# Designing a minibinder for a DUF2161 phosphodiesterase

How does a small protein hold on to a surface that is both greasy and charged? Our site, on a DUF2161 domain-containing phosphodiesterase, mixes methionine, leucines and phenylalanine with arginines and aspartates. A partner has to cover the nonpolar groups without stranding the polar ones.

The target sequence: MTETSLYKPVKRFLEGLGYLVKGEIGHCDVVGLREGEPPVVVVCELKMQFNMDLLLQAVDRASACDEVWLAARMSKRGKGREHDARFRNLCRRLGFGLLGVTGAGGVELLLSPAALAPRRDPRKRSRLIEEHRRRRGDPAEGGMTRQPIMTAYRQEALSCAAMLVDGPKRPRDLRPANPNAQKILHRNVYGWFVSPERGIYDITDAGRAALLRWPVEAPAP

Our 63-residue starting binder: DDDGRPFTADELERLIPVLAERAEEYAVRDDETGGPRFDTDADRRYYIHYQRVAAYVEEMLAS

Every structure and every change in binding here comes from computation, with nothing measured. Each trial makes substitutions in the template, meaning the best design so far.

## Trial 1: Positions 7 and 15

We begin with F to L at position 7 and L to Q at 15. The binder's F7, in a loop, rests on target M52, R81 and F87, while its L15, in the first helix, touches M52.

Against the template, this variant loses heavily on predicted affinity. It has no reliable pose to inspect. Losing nonpolar cover around target M52 is a plausible cause, though we cannot divide the blame.

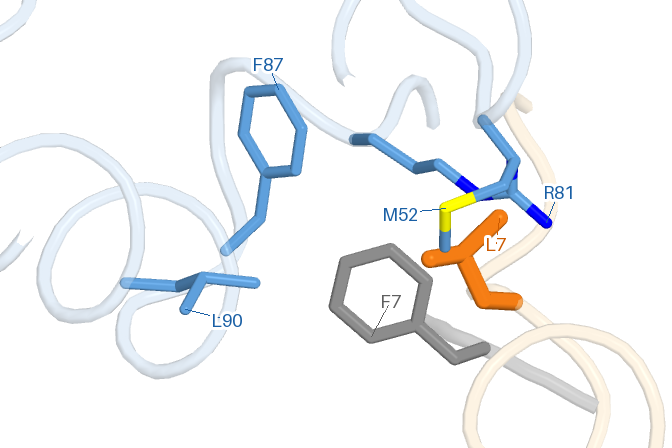
F to L at 7, overlaid on the earlier pose near target M52, R81 and F87, with the old side chain gray, the new orange and target residues blue. Each close-up shows one of several predicted models, with close polar atoms joined by dashes; the text counts only contacts that most of the models share.

## Trial 2: Position 5

Next is R to G at position 5, a loop residue with no steady target contact.

If we introduce it, what we see is tighter predicted binding, and G5 enters the template. The pose shifts, and the backbone of G5 hydrogen-bonds to target R81. Glycine's flexibility and lack of bulk probably let the loop approach.

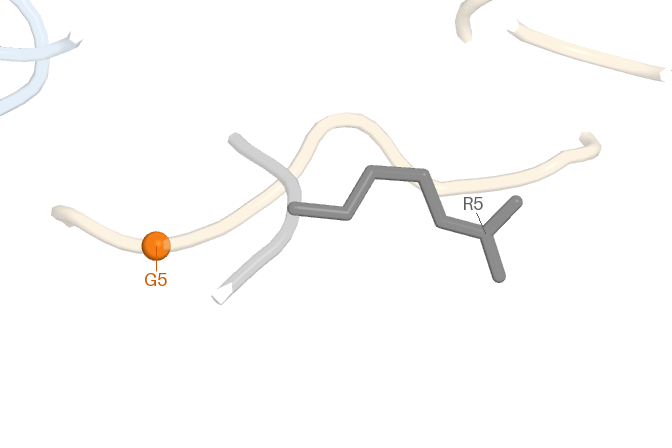
R to G at 5, with the old binder overlaid on the new pose.

## Trial 3: Positions 12 and 15

Now take L to W at position 12 and L to I at 15, both in the first helix. L12 has no lasting contact, and L15 touches target M52.

This variant is predicted to bind more avidly than the template, so we keep both. In a shifted pose, W12 lies against target R86, F87 and L90, and I15 reaches L56 as well as M52. Broader nonpolar burial may explain the pair's gain.

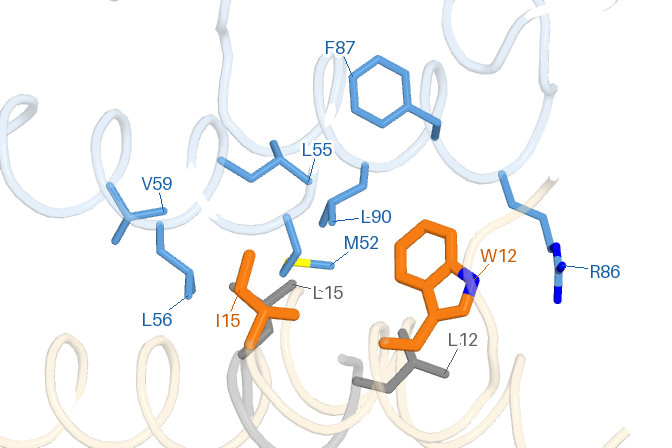
L to W at 12 and L to I at 15, among target M52, L56, R86, F87 and L90.

## Trial 4: Positions 4, 7, 12 and 60

Here we combine G to D at position 4, F to M at 7, W to L at 12 and M to L at 60. G4 grazes target K79 through R81, and F7 meets N51, M52, L55, R81 and F87. W12 covers R86, F87 and L90, while M60 touches R86.

Set beside the template, the prediction is weaker binding. D4 meets target K79, M7 loses N51 and L55 but gains D84 and R86, and L12 and L60 touch only R86. Giving up two aromatic rings may outweigh the new contacts.

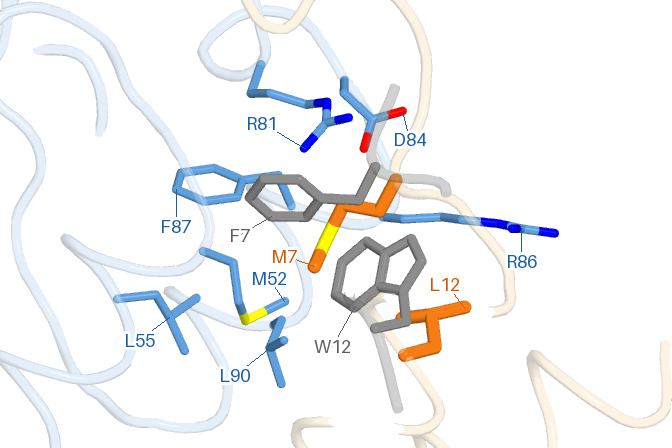
F to M at 7 and W to L at 12, near target M52, R81, R86 and F87.

## Trial 5: Position 63

Consider S to Q at position 63, the binder's last residue, which has no steady hold on the target.

The variant ties on predicted affinity, and the template stays. Glutamine finds no partner either, which probably explains the tie.

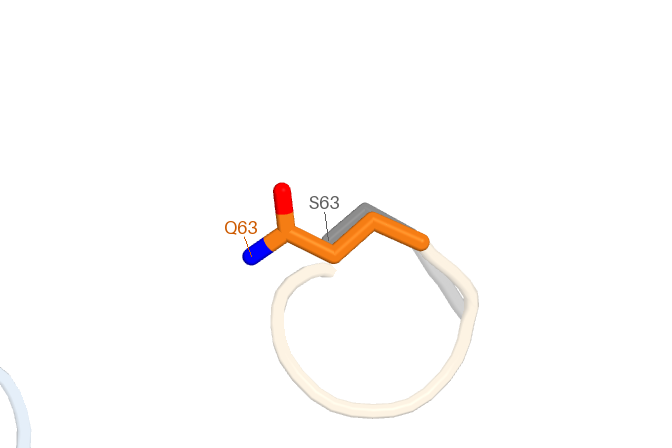
S to Q at position 63.

## Trial 6: Positions 35, 46, 49 and 63

We make G to E at position 35, Y to N at 46, H to F at 49 and, again, S to Q at 63. Positions 35 and 63 lack stable contacts. In the second helix, Y46 lies along target A117 through R119 with backbone hydrogen bonds, and H49 touches L116.

With these in place we expect tighter binding, and all four carry forward. N46 keeps contact with target P118 and R119, F49 settles on L94, and E35 and Q63 remain unengaged. Phenylalanine against leucine is an attractive explanation, but this trial cannot isolate it.

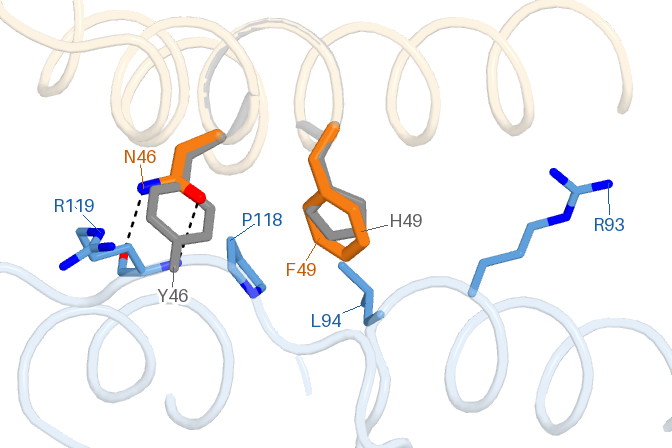
Y to N at 46 and H to F at 49, near target R93, L94, P118 and R119.

## Trial 7: Position 7

Now we try F to E at position 7, where the ring meets target N51, M52, L55, R81 and F87.

The variant is predicted to bind far less avidly, so F7 stays. Glutamate holds none of those contacts. Even with target R81 available, a carboxylate seems a poor fit for this largely nonpolar patch.

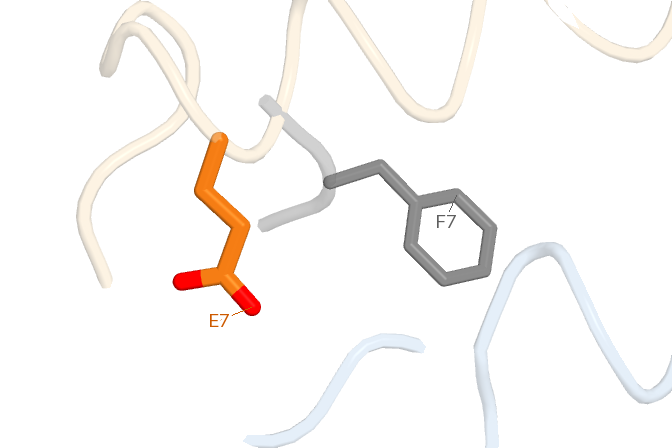
F to E at 7, with the old binder overlaid on the new pose.

## Trial 8: Positions 22, 31, 49 and 51

This set is R to E at position 22, D to N at 31, F to M at 49 and Q to Y at 51. R22 hydrogen-bonds to the backbone of target V59 and D60 and forms a salt bridge with D60, but sits near positive K124. F49 touches L94, while positions 31 and 51 have no steady partners.

Compared with the template, predicted binding is equivalent, and we keep none. E22 retains only target V59, M49 still meets L94, and N31 and Y51 stay unengaged. The shifted pose adds contacts, including a salt bridge from binder D1 to target K76, which may offset the losses.

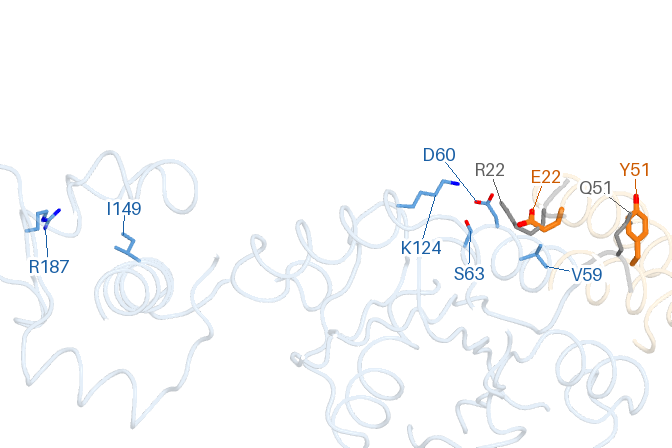
R to E at 22 and Q to Y at 51, with target residues including V59, D60 and K124.

## Trial 9: Position 41

Take D to E at position 41, a second-helix residue without a lasting target contact.

It draws level with the template on computed affinity and is set aside. The charge is unchanged and the longer side chain gains no partner, so a tie makes sense.

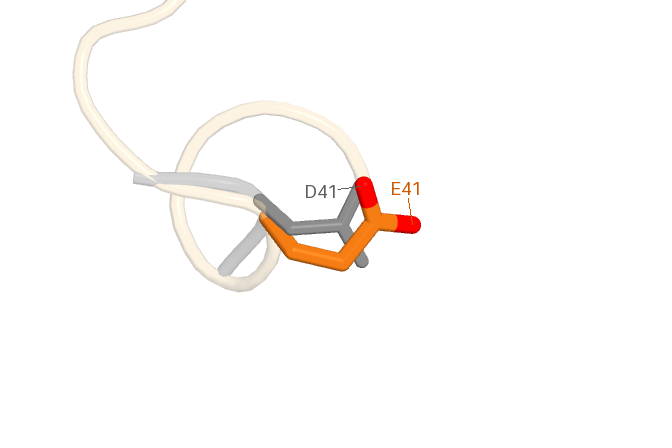
D to E at position 41.

## Trial 10: Positions 1 and 46

Next come D to G at position 1 and N to Q at 46. The backbone of D1 hydrogen-bonds to target Q49, and N46 rests on P118 and R119.

Introduce both and predicted binding holds steady, leaving the template unchanged. Each new residue only brushes its target neighbors, while binder F49 gains target R93. These loop contacts may contribute little, or their loss may be compensated.

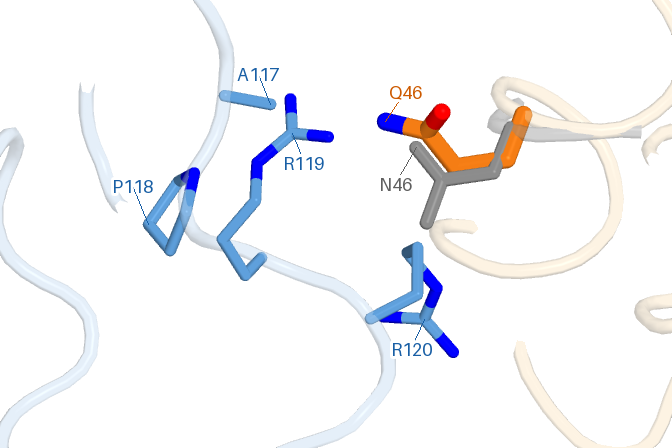
N to Q at 46, beside target A117 through R120.

## Trial 11: Positions 11 and 57

We turn to E to Q at position 11 and V to A at 57. E11 grazes target M52, and V57 grazes L90.

This variant is predicted to bind more avidly and becomes the template. Q11 sits against target M52, while A57 has no steady contact. As the pose shifts, binder P6 meets target D84, and binder Y56 hydrogen-bonds to the backbone of target R86. A neutral amide may suit the methionine better, or the smaller alanine may let the helix settle.

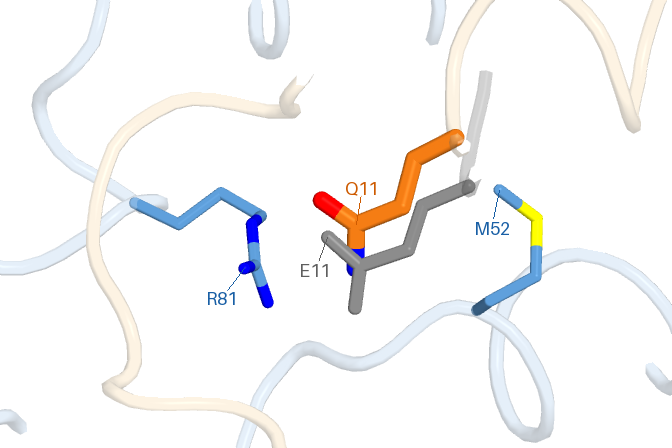
E to Q at 11, near target M52 and R81.

## Trial 12: Position 56

Now we make Y to D at position 56. This second-helix tyrosine lies against target N89, L90 and R93, hydrogen-bonding to N89 and the R86 backbone.

Versus the template, modelled binding is much weaker, so Y56 stays. Aspartate keeps only target R93, forming a salt bridge. One charge pair apparently cannot replace a broad ring and its hydrogen bonds.

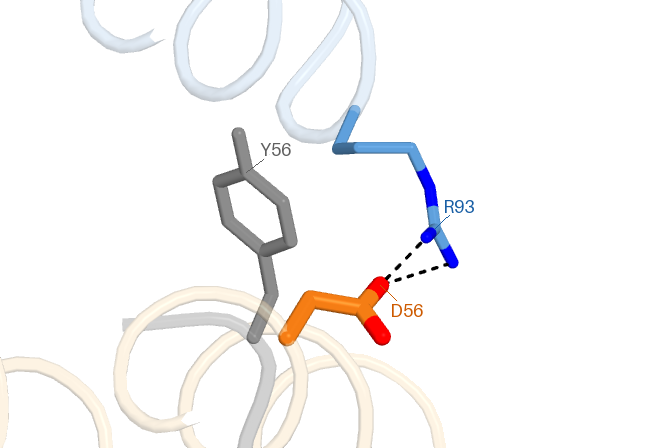
Y to D at 56, beside target R93.

## Trial 13: Positions 6 and 49

Here we pair P to D at position 6 with F to W at 49. P6 touches target D84, and F49 covers R93, L94 and L116.

The variant loses badly on predicted affinity, and we discard it. In the shifted pose, W49 adds target A117, P118 and a hydrogen bond to the R93 backbone. D6 pairs with target R86 but sits near negative D84. Repulsion, lost proline rigidity or tryptophan's bulk could each be responsible.

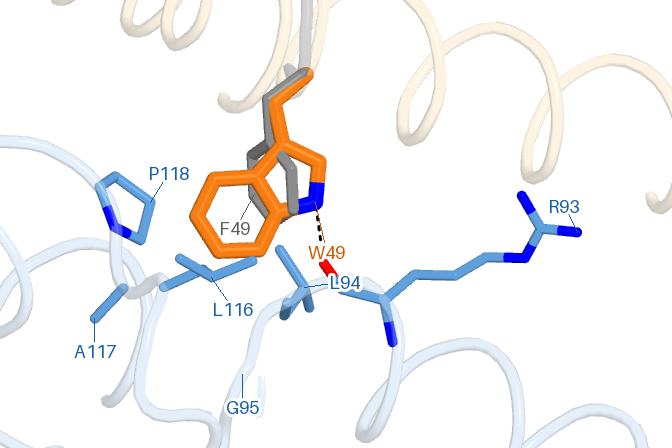
F to W at 49, among target R93, L94 and L116 through P118.

## Trial 14: Positions 11 and 49

Consider Q to E at position 11 and F to H at 49, both starting residues. Q11 touches target M52, and F49 meets R93, L94 and L116.

With both introduced, we expect looser binding, so the template stands. The pose moves, and E11 keeps target M52 while gaining a salt bridge to R81, but H49 only skims its three partners. Poorer nonpolar packing may be the cost, though the two effects are entangled.

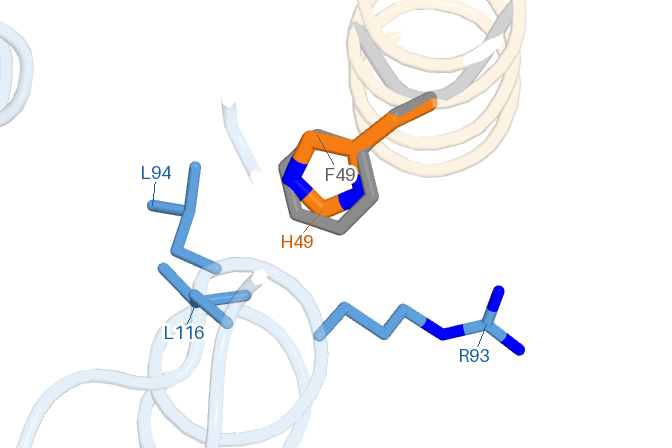
F to H at 49, near target R93, L94 and L116.

## Trial 15: Positions 4 and 50

We combine G to D at position 4 with Y to L at 50. G4 shares a backbone-to-backbone hydrogen bond with target R81, and Y50 lightly touches A62 and L94.

This variant is expected to bind far less avidly, and we drop it. D4 keeps the hydrogen bond, and L50 brushes target V59, so local contacts explain little. Elsewhere, binder R22 and Y56 each lose a hydrogen bond and F49 loses target L116, hinting at a wider disturbance.

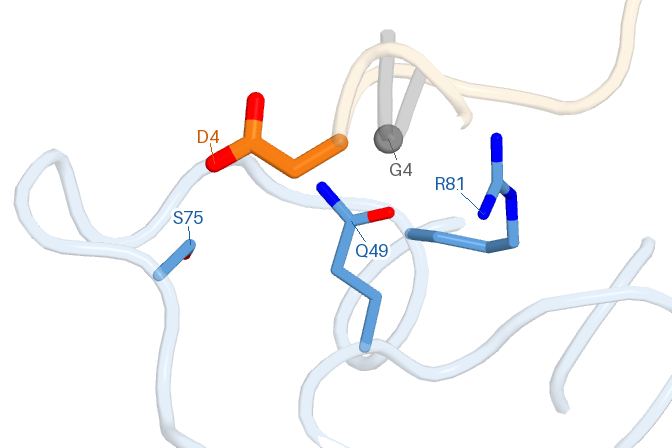
G to D at 4, near target Q49, S75 and R81.

## Trial 16: Position 5

Take G to W at position 5, whose backbone hydrogen-bonds to target R81.

Next to the template, predicted binding is far weaker, so G5 stays. The pose shifts, and tryptophan only grazes target K79 and R81. Binder positions 4 and 5 both lose their hydrogen bonds to R81, and P6 leaves target D84. As with the original arginine, a large side chain seems to keep this loop from seating.

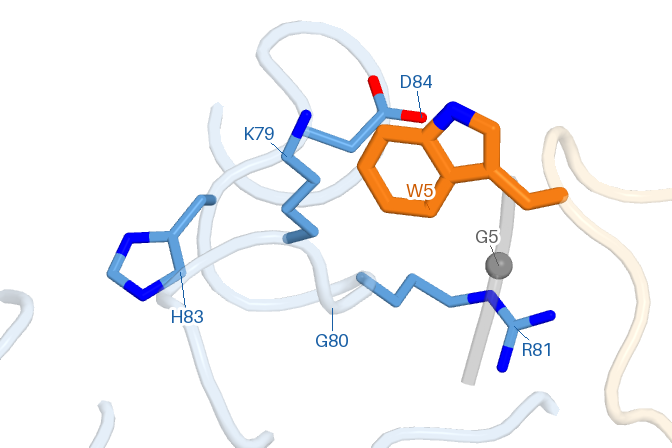
G to W at 5, near target K79, G80, R81 and D84.

## What this target wants

The best design comes from trial 11, with a confidently modelled interface and far stronger predicted binding than the start.

Its sequence: DDDGGPFTADQWERIIPVLAERAEEYAVRDDETGEPRFDTDADRRNYIFYQRVAAYAEEMLAQ

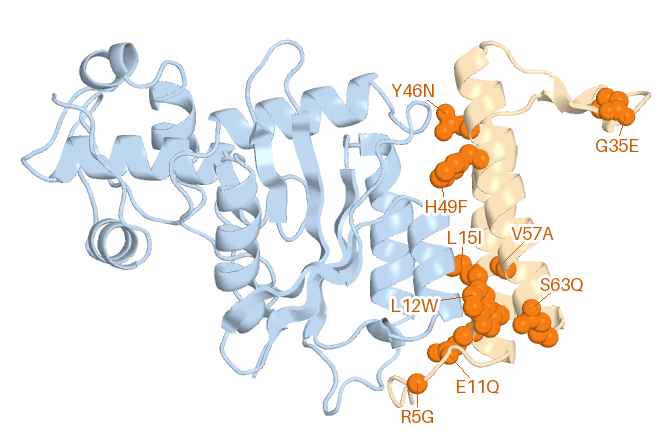
The final complex, with the target pale blue, the binder pale orange and side chains that differ from the start as orange spheres.

The predictions favor two aromatic anchors on the binder: F7 against target M52, L55, R81 and F87, and Y56 against N89, L90 and R93. They also favor glycine at binder position 5, where the backbone reaches target R81. Single substitutions support all three.

With evidence only from combined substitutions, they favor a large ring at binder position 12 for target R86 and L90, a nonpolar side chain at 15 and neutral glutamine at 11 for target M52, and phenylalanine at 49 for target L94 and L116, where methionine may also serve. Binder G4, P6 and Y50 are safest left alone, while 41 and 63 tolerate the modest changes tried.

Above all, the predictions argue against bulk at position 5 and against trading an aromatic anchor for an acidic side chain, even when a target arginine offers a salt bridge.